Interviewer: The binder, an antibody Fv, covers a face of a cold-shock protein from Gammaproteobacteria, where strands bearing aromatic side chains are bordered by loops.

The target is: MATGVVKWFDDAVGTGLIIADEGGQDLFAHFRSICGDGSETLSKGQRVEFEIVHGPNGLQADLIRPLQDPLN

The starting design is: VH: EVQLVQSGAEVKKPGSSVKVSCKASGYTSNFYIMHWVRQAPGQGLEWIGEIFPAFDRIKYNQKFKDRATLTVDKSTSTAYMELSSLRSEDTAVYYCARLDFDEEGPKPPVWGQGTLVTVSS VL: DIQMTQSPSSVSASVGDRVTITCKASQSVSNYLAWYQQKPGKSPKLLIYKASNLQSGVPSRFSDSGSGTDFTLTISSLQPEDFATYFCQQYKDRPWTFGGGTKVEIK

Here is the predicted structure of the unmutated complex.
Amino acid sequence: MATGVVKWFDDAVGTGLIIADEGGQDLFAHFRSICGDGSETLSKGQRVEFEIVHGPNGLQADLIRPLQDPLN
Amino acid sequence: EVQLVQSGAEVKKPGSSVKVSCKASGYTSNFYIMHWVRQAPGQGLEWIGEIFPAFDRIKYNQKFKDRATLTVDKSTSTAYMELSSLRSEDTAVYYCARLDFDEEGPKPPVWGQGTLVTVSS
Amino acid sequence: DIQMTQSPSSVSASVGDRVTITCKASQSVSNYLAWYQQKPGKSPKLLIYKASNLQSGVPSRFSDSGSGTDFTLTISSLQPEDFATYFCQQYKDRPWTFGGGTKVEIK
Repeated sequence: MATGVVKWFDDAVGTGLIIADEGGQDLFAHFRSICGDGSETLSKGQRVEFEIVHGPNGLQADLIRPLQDPLN
Repeated sequence: EVQLVQSGAEVKKPGSSVKVSCKASGYTSNFYIMHWVRQAPGQGLEWIGEIFPAFDRIKYNQKFKDRATLTVDKSTSTAYMELSSLRSEDTAVYYCARLDFDEEGPKPPVWGQGTLVTVSS
Repeated sequence: DIQMTQSPSSVSASVGDRVTITCKASQSVSNYLAWYQQKPGKSPKLLIYKASNLQSGVPSRFSDSGSGTDFTLTISSLQPEDFATYFCQQYKDRPWTFGGGTKVEIK
């Protein structure tokens, strides 16, 4: 499991980009890859954990979960 | 940048089908959304559907769900929109519109030149 | 579906006039709103996206105000090349929906 922060997420297209804490190429995020109840969206600056997989334009995030409550 | 070239004008009889092509040049990524929109003569624009090849995602306007089929040939960078059971009210210019992405999010869409489809007896 | 109500349907104006066109959405589209210009026989040309962003190469006389449900396109000083049909589009939800258009004609 990797961790990172959401760079952007666009609800109209259901797609976003994640910056991995370990560095490297930014990761595409699709709304169907977001785990958890009721939400198919992410917010800029949100902390997340995820699996790194290969996709059509490079690395993607899968099994995306919000990390626990942010501190301030 | 990316240019979209659509197939030529077509004249069709009621009850037949039409398949409009939209070929992308310059950029060949599968990480884009292709939209299809039509405009009847003297009328406004109407969205038919979209295809997101990277995720095998297709959405249709409910109005066209039973008659429209969107496909992509990745090897030729060509998207297709097929409309079946044609009737006179399907006479329109059909546009493809491609939405690409960059580091800051979705880019403004690029439009094809349009394809006139005429349905007449 | 989100309905887009655009007014007026036509405007008769002279070069140098200030023209305003309004677009109302039946529910909030946030800032997922675009404005297009279209001339006969041509595909739509994007003017403004995300409600306030001027597309590259579009003159600064074009601007937008509003958010949510009410949007206004303004042409501050009409030029000869601006005689065309203008329409709004929401792209927050599917299906995409478009305003009925406003034809700007020479007086």

How should we read the comparisons?

Designer: Structures and outcomes alike are computed, not measured. Each step is compared with the parent, the best design so far. Residues are numbered sequentially along each chain, not by an antibody scheme.

Interviewer: In which direction does heavy-chain D102L push binding?

Designer: Downward, by prediction. This CDR-H3 aspartate only grazes target W8, and the leucine variant has no reliable pose, so contacts don't explain the loss. The aspartate may help the loop hold its shape.

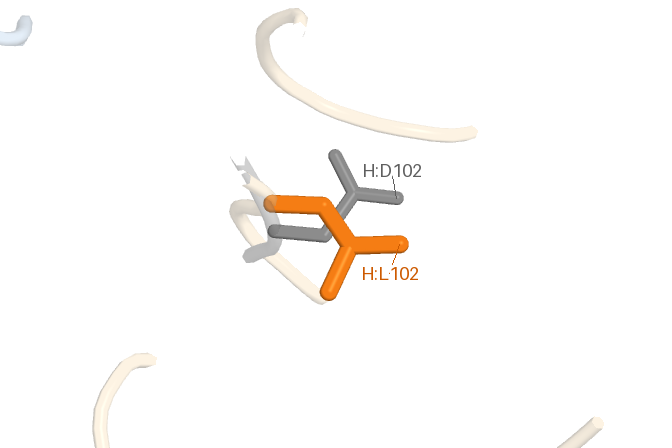
Heavy-chain D102L, with the old side chain gray and the new one orange; target residues, blue in close-ups, are too distant to appear here. Here and below, any dashes link polar atoms that lie close in one sampled model; the text follows the consensus of the predictions, so the two can differ.

Interviewer: Does heavy-chain Y27R/F31W with light-chain Y32F weaken or strengthen the association?

Designer: It weakens it greatly in the model. In CDR-H1, heavy-chain Y27 has no stable contact, while F31 rests against target T15, F28 and N57. Light-chain Y32 lies on target D10 and A12. Tryptophan might crowd its site, but without a dependable pose or separate edits, none can take the blame.

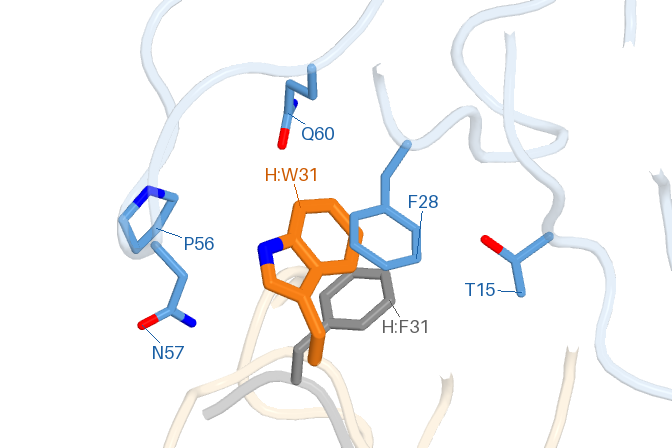
Heavy-chain F31W beside target T15, F28, P56, N57 and Q60.

Interviewer: Would you expect heavy-chain F55Y to loosen or tighten the hold?

Designer: The predicted hold is about the same, so the parent stays. Either ring at this CDR-H2 position sits against target H30, and the hydroxyl seems to add little.

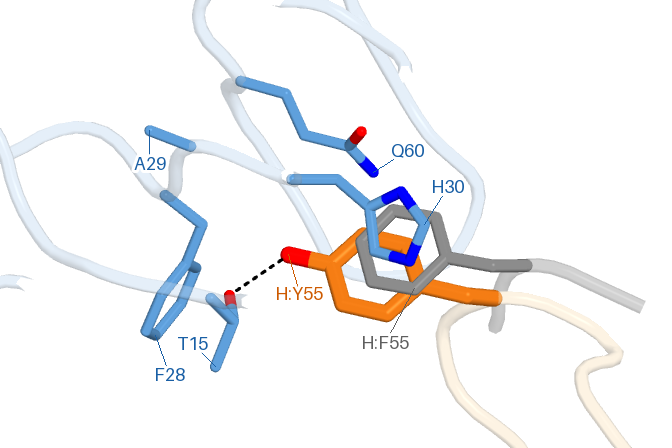
Heavy-chain F55Y with target T15, F28, A29, H30 and Q60.

Interviewer: Is heavy-chain Y27L an improvement or a regression?

Designer: Neither; it is predicted to perform on par and isn't kept. Neither side chain steadily touches the target, which probably explains the tolerance.

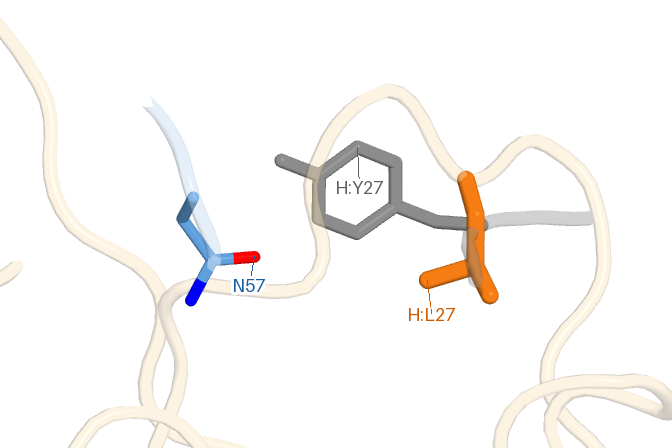
Heavy-chain Y27L and target N57.

Interviewer: What's the verdict on light-chain Y32I?

Designer: Unfavourable, with weaker predicted binding. The CDR-L1 tyrosine covers target D10 and A12, whereas the isoleucine variant can't be placed with confidence. A branched side chain may be a poor substitute for a flat ring with a polar tip.

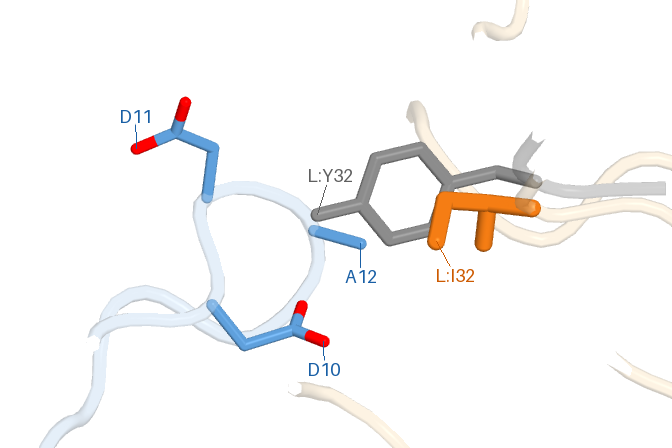
Light-chain Y32I, laid onto the parent's pose, with target D10, D11 and A12.

Interviewer: Good or bad for binding: heavy-chain I33V/D102G with light-chain Y32W?

Designer: Bad, the prediction says. The edits shorten heavy-chain I33, which meets target V13, make CDR-H3 more flexible near target W8, and enlarge the ring over target D10 and A12. Any of these could matter, and no trustworthy pose emerges.

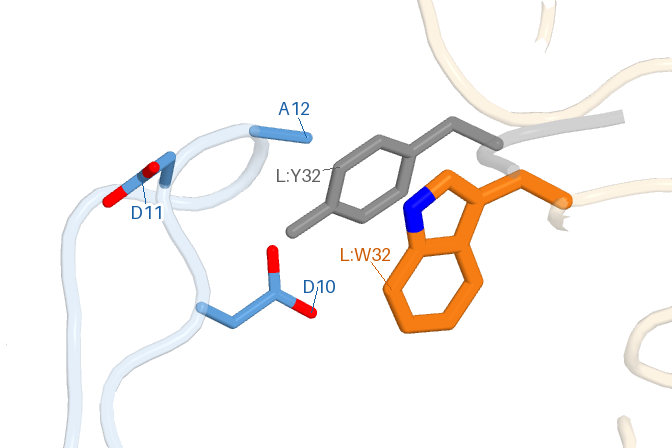
Light-chain Y32W near target D10, D11 and A12.

Interviewer: Which way does light-chain R94S move binding?

Designer: Downward, as modelled. This CDR-L3 arginine hydrogen-bonds to the backbone of target A12. Serine is probably too short to do so, though its pose is uncertain and that bond may not be the whole explanation.

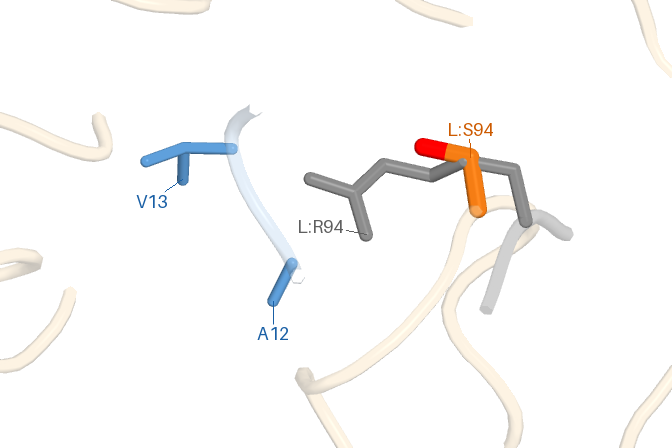
Light-chain R94S, placed on the parent's pose, with target A12 and V13.

Interviewer: Does heavy-chain L99F strengthen or weaken the association?

Designer: It is predicted to weaken it. The CDR-H3 leucine just brushes target V13, and the variant has no convincing pose. There may be too little room for a rigid ring.

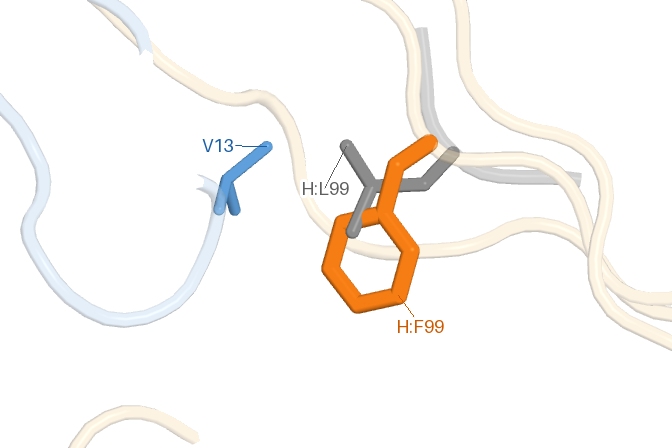
Heavy-chain L99F next to target V13.

Interviewer: Would heavy-chain E104P/G105D with light-chain R94N tighten or loosen the hold?

Designer: The computed hold loosens sharply. Both heavy-chain residues only skim target W8 in the parent, and the light-chain arginine bonds to target A12. Adding proline and removing glycine could distort CDR-H3, but the variant's pose is unresolved and the effects can't be separated.

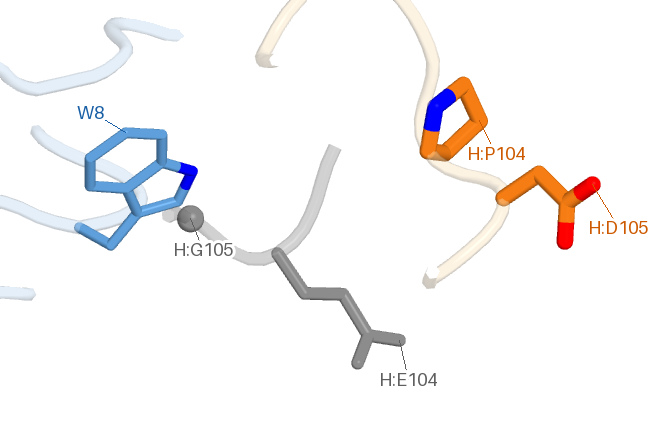
Heavy-chain E104P/G105D, overlaid on the parent's pose, with target W8.

Interviewer: Is heavy-chain F101I a regression or an improvement?

Designer: A predicted improvement, and it becomes the parent. The CDR-H3 phenylalanine contacts target W8, V13 and T15; isoleucine keeps W8 and V13. Meanwhile heavy-chain P106 gains contact with target V13, and light-chain Y91 with target A12. The smaller hydrophobic side chain may let the surrounding loops settle closer.

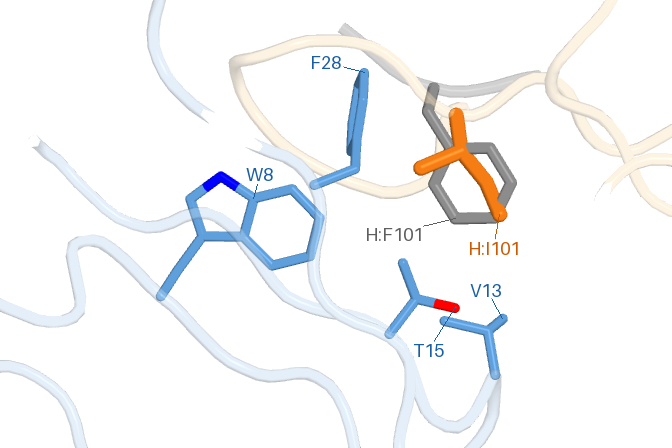
Heavy-chain F101I among target W8, V13, T15 and F28.

Interviewer: And the verdict on heavy-chain N30D?

Designer: Neutral. Predicted binding is about unchanged, and the edit isn't kept. Both side chains in CDR-H1 hardly reach target N57. Light-chain Y91 loses its contact with target A12, at no evident cost.

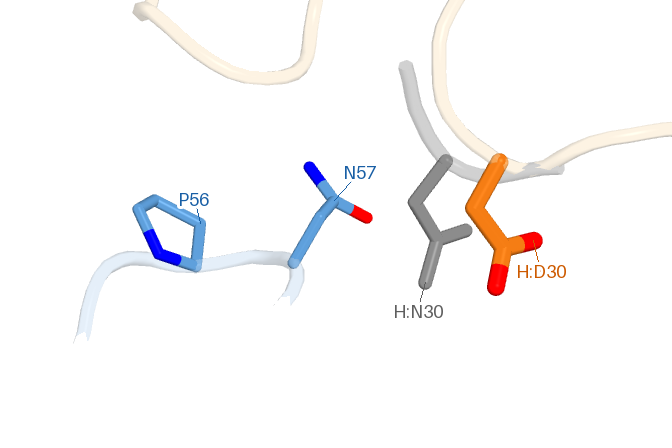
Heavy-chain N30D with target P56 and N57.

Interviewer: Good or bad: heavy-chain F55I/D102Y/E104K?

Designer: Very bad for predicted binding. The variant removes the ring against target H30 and replaces acidic residues at the edge of the interface: heavy-chain D102 near target W8 and F28, and heavy-chain E104 near that same tryptophan. Lost packing, added bulk or altered charge could each contribute; there is no reliable pose to decide.

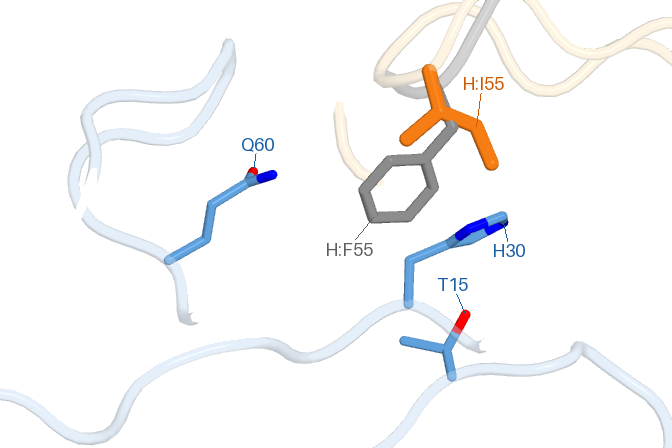
Heavy-chain F55I, set on the parent's pose, with target T15, H30 and Q60.

Interviewer: In which direction does heavy-chain R57Y with light-chain Y91L/R94N push binding?

Designer: Far upward in the prediction, and all three edits carry forward. In CDR-H2, heavy-chain R57 hydrogen-bonds to target H30 and the V13 backbone; tyrosine instead lies against target H30, F31 and R32, reaching the helix. Heavy-chain F52, F55 and E103 gain packing with target H30, Q60 and L17, respectively, while heavy-chain I101 leaves target W8.

The light chain gives up contacts. Its L91 only grazes target A12, its N94 lacks arginine's bond to that residue, and its Y32 loses a bond to the target D11 backbone. Broader heavy-chain packing plausibly outweighs these losses, but no single edit can be credited.

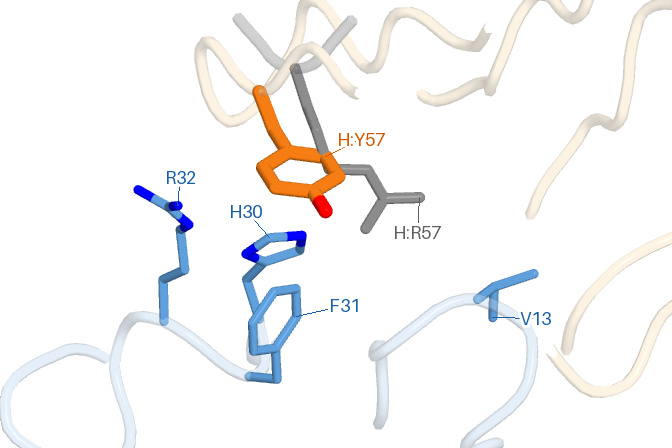
Heavy-chain R57Y with target V13, H30, F31 and R32.

Interviewer: Does heavy-chain F31I weaken or strengthen the association?

Designer: It strengthens it in the model, giving a new parent. Isoleucine keeps the contacts with target F28 and N57 but gives up T15. Heavy-chain F52 now meets target T15, while heavy-chain A54 and F55 reach target N57 and F28, respectively. Trimming the ring seems to make room for CDR-H2.

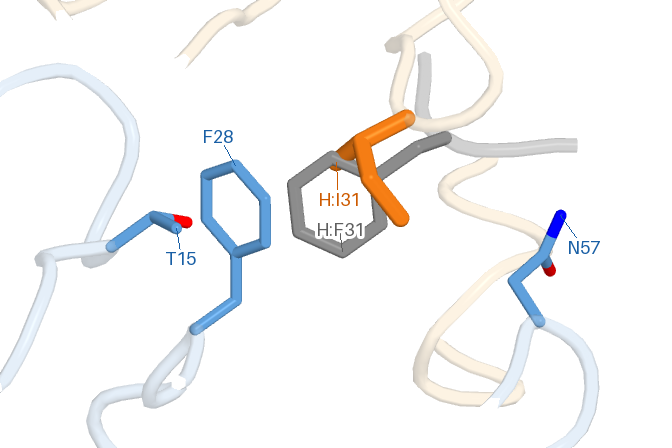
Heavy-chain F31I beside target T15, F28 and N57.

Interviewer: Would you expect light-chain N94R to loosen or tighten the hold?

Designer: The predicted hold loosens, so asparagine stays despite having no stable contact. Arginine restores the bond to the target A12 backbone. Heavy-chain I101 gains packing with target F28, and light-chain Y32 with target D11, but that tyrosine loses its hydrogen bond to target D10, which may be the costlier change. Since arginine outranks serine in the starting design, its value probably depends on its neighbours and on what replaces it.

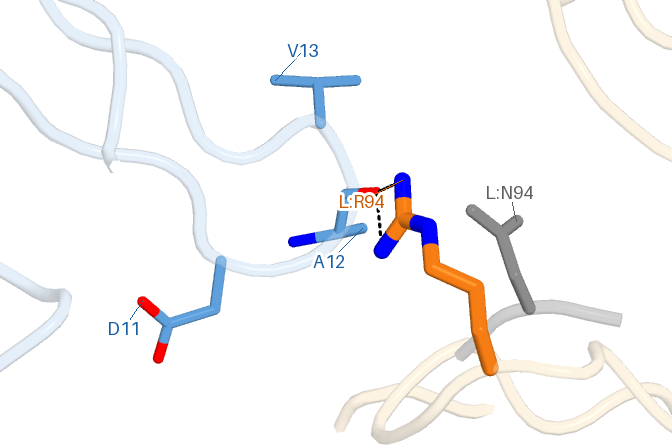
Light-chain N94R with target D11, A12 and V13.

Interviewer: Which design ranks highest overall?

Designer: The one with heavy-chain F31I/R57Y/F101I and light-chain Y91L/R94N. It is predicted to bind far better than the start, with a confidently modelled interface.

Its sequence is: VH: EVQLVQSGAEVKKPGSSVKVSCKASGYTSNIYIMHWVRQAPGQGLEWIGEIFPAFDYIKYNQKFKDRATLTVDKSTSTAYMELSSLRSEDTAVYYCARLDIDEEGPKPPVWGQGTLVTVSS VL: DIQMTQSPSSVSASVGDRVTITCKASQSVSNYLAWYQQKPGKSPKLLIYKASNLQSGVPSRFSDSGSGTDFTLTISSLQPEDFATYFCQQLKDNPWTFGGGTKVEIK

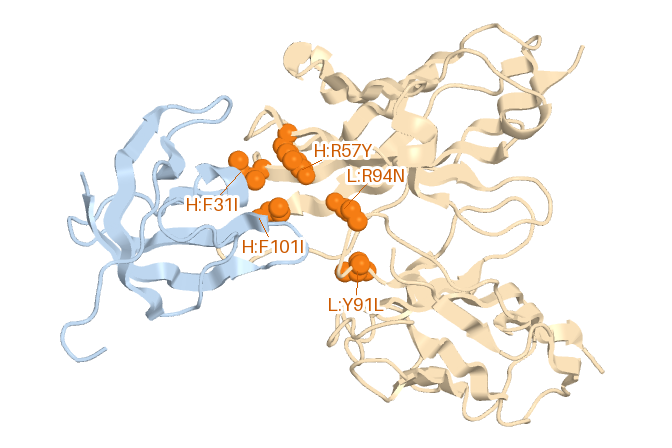
The whole final complex, with the target pale blue, the binder pale orange and side chains that differ from the start as orange spheres.

Interviewer: What does this target want from a binder?

Designer: The predictions favour aromatic rings at heavy-chain 52, 55 and 57, gathered around target H30 and extending to target T15, F28 and the helix. At heavy-chain 31 and 101 they prefer isoleucine to phenylalanine, the first against target F28 and N57, the second against target W8 and V13. Heavy-chain I33 and P106 add packing on target V13.

Polar contacts border this core. Light-chain Y32 and K50 engage target D10, the heavy-chain E103 backbone bonds to target W8, and heavy-chain N30 and K74 bond to target N57. Of these, only the tyrosine has its importance supported by a single edit.

The predictions disfavour phenylalanine at heavy-chain 99, leucine at heavy-chain 102, isoleucine at light-chain 32 and, in the final setting, arginine at light-chain 94. Changes at heavy-chain 104 and 105 warrant caution, though they appear only in combinations. Overall, the modelled fit of neighbouring loops seems to matter more than any one added contact.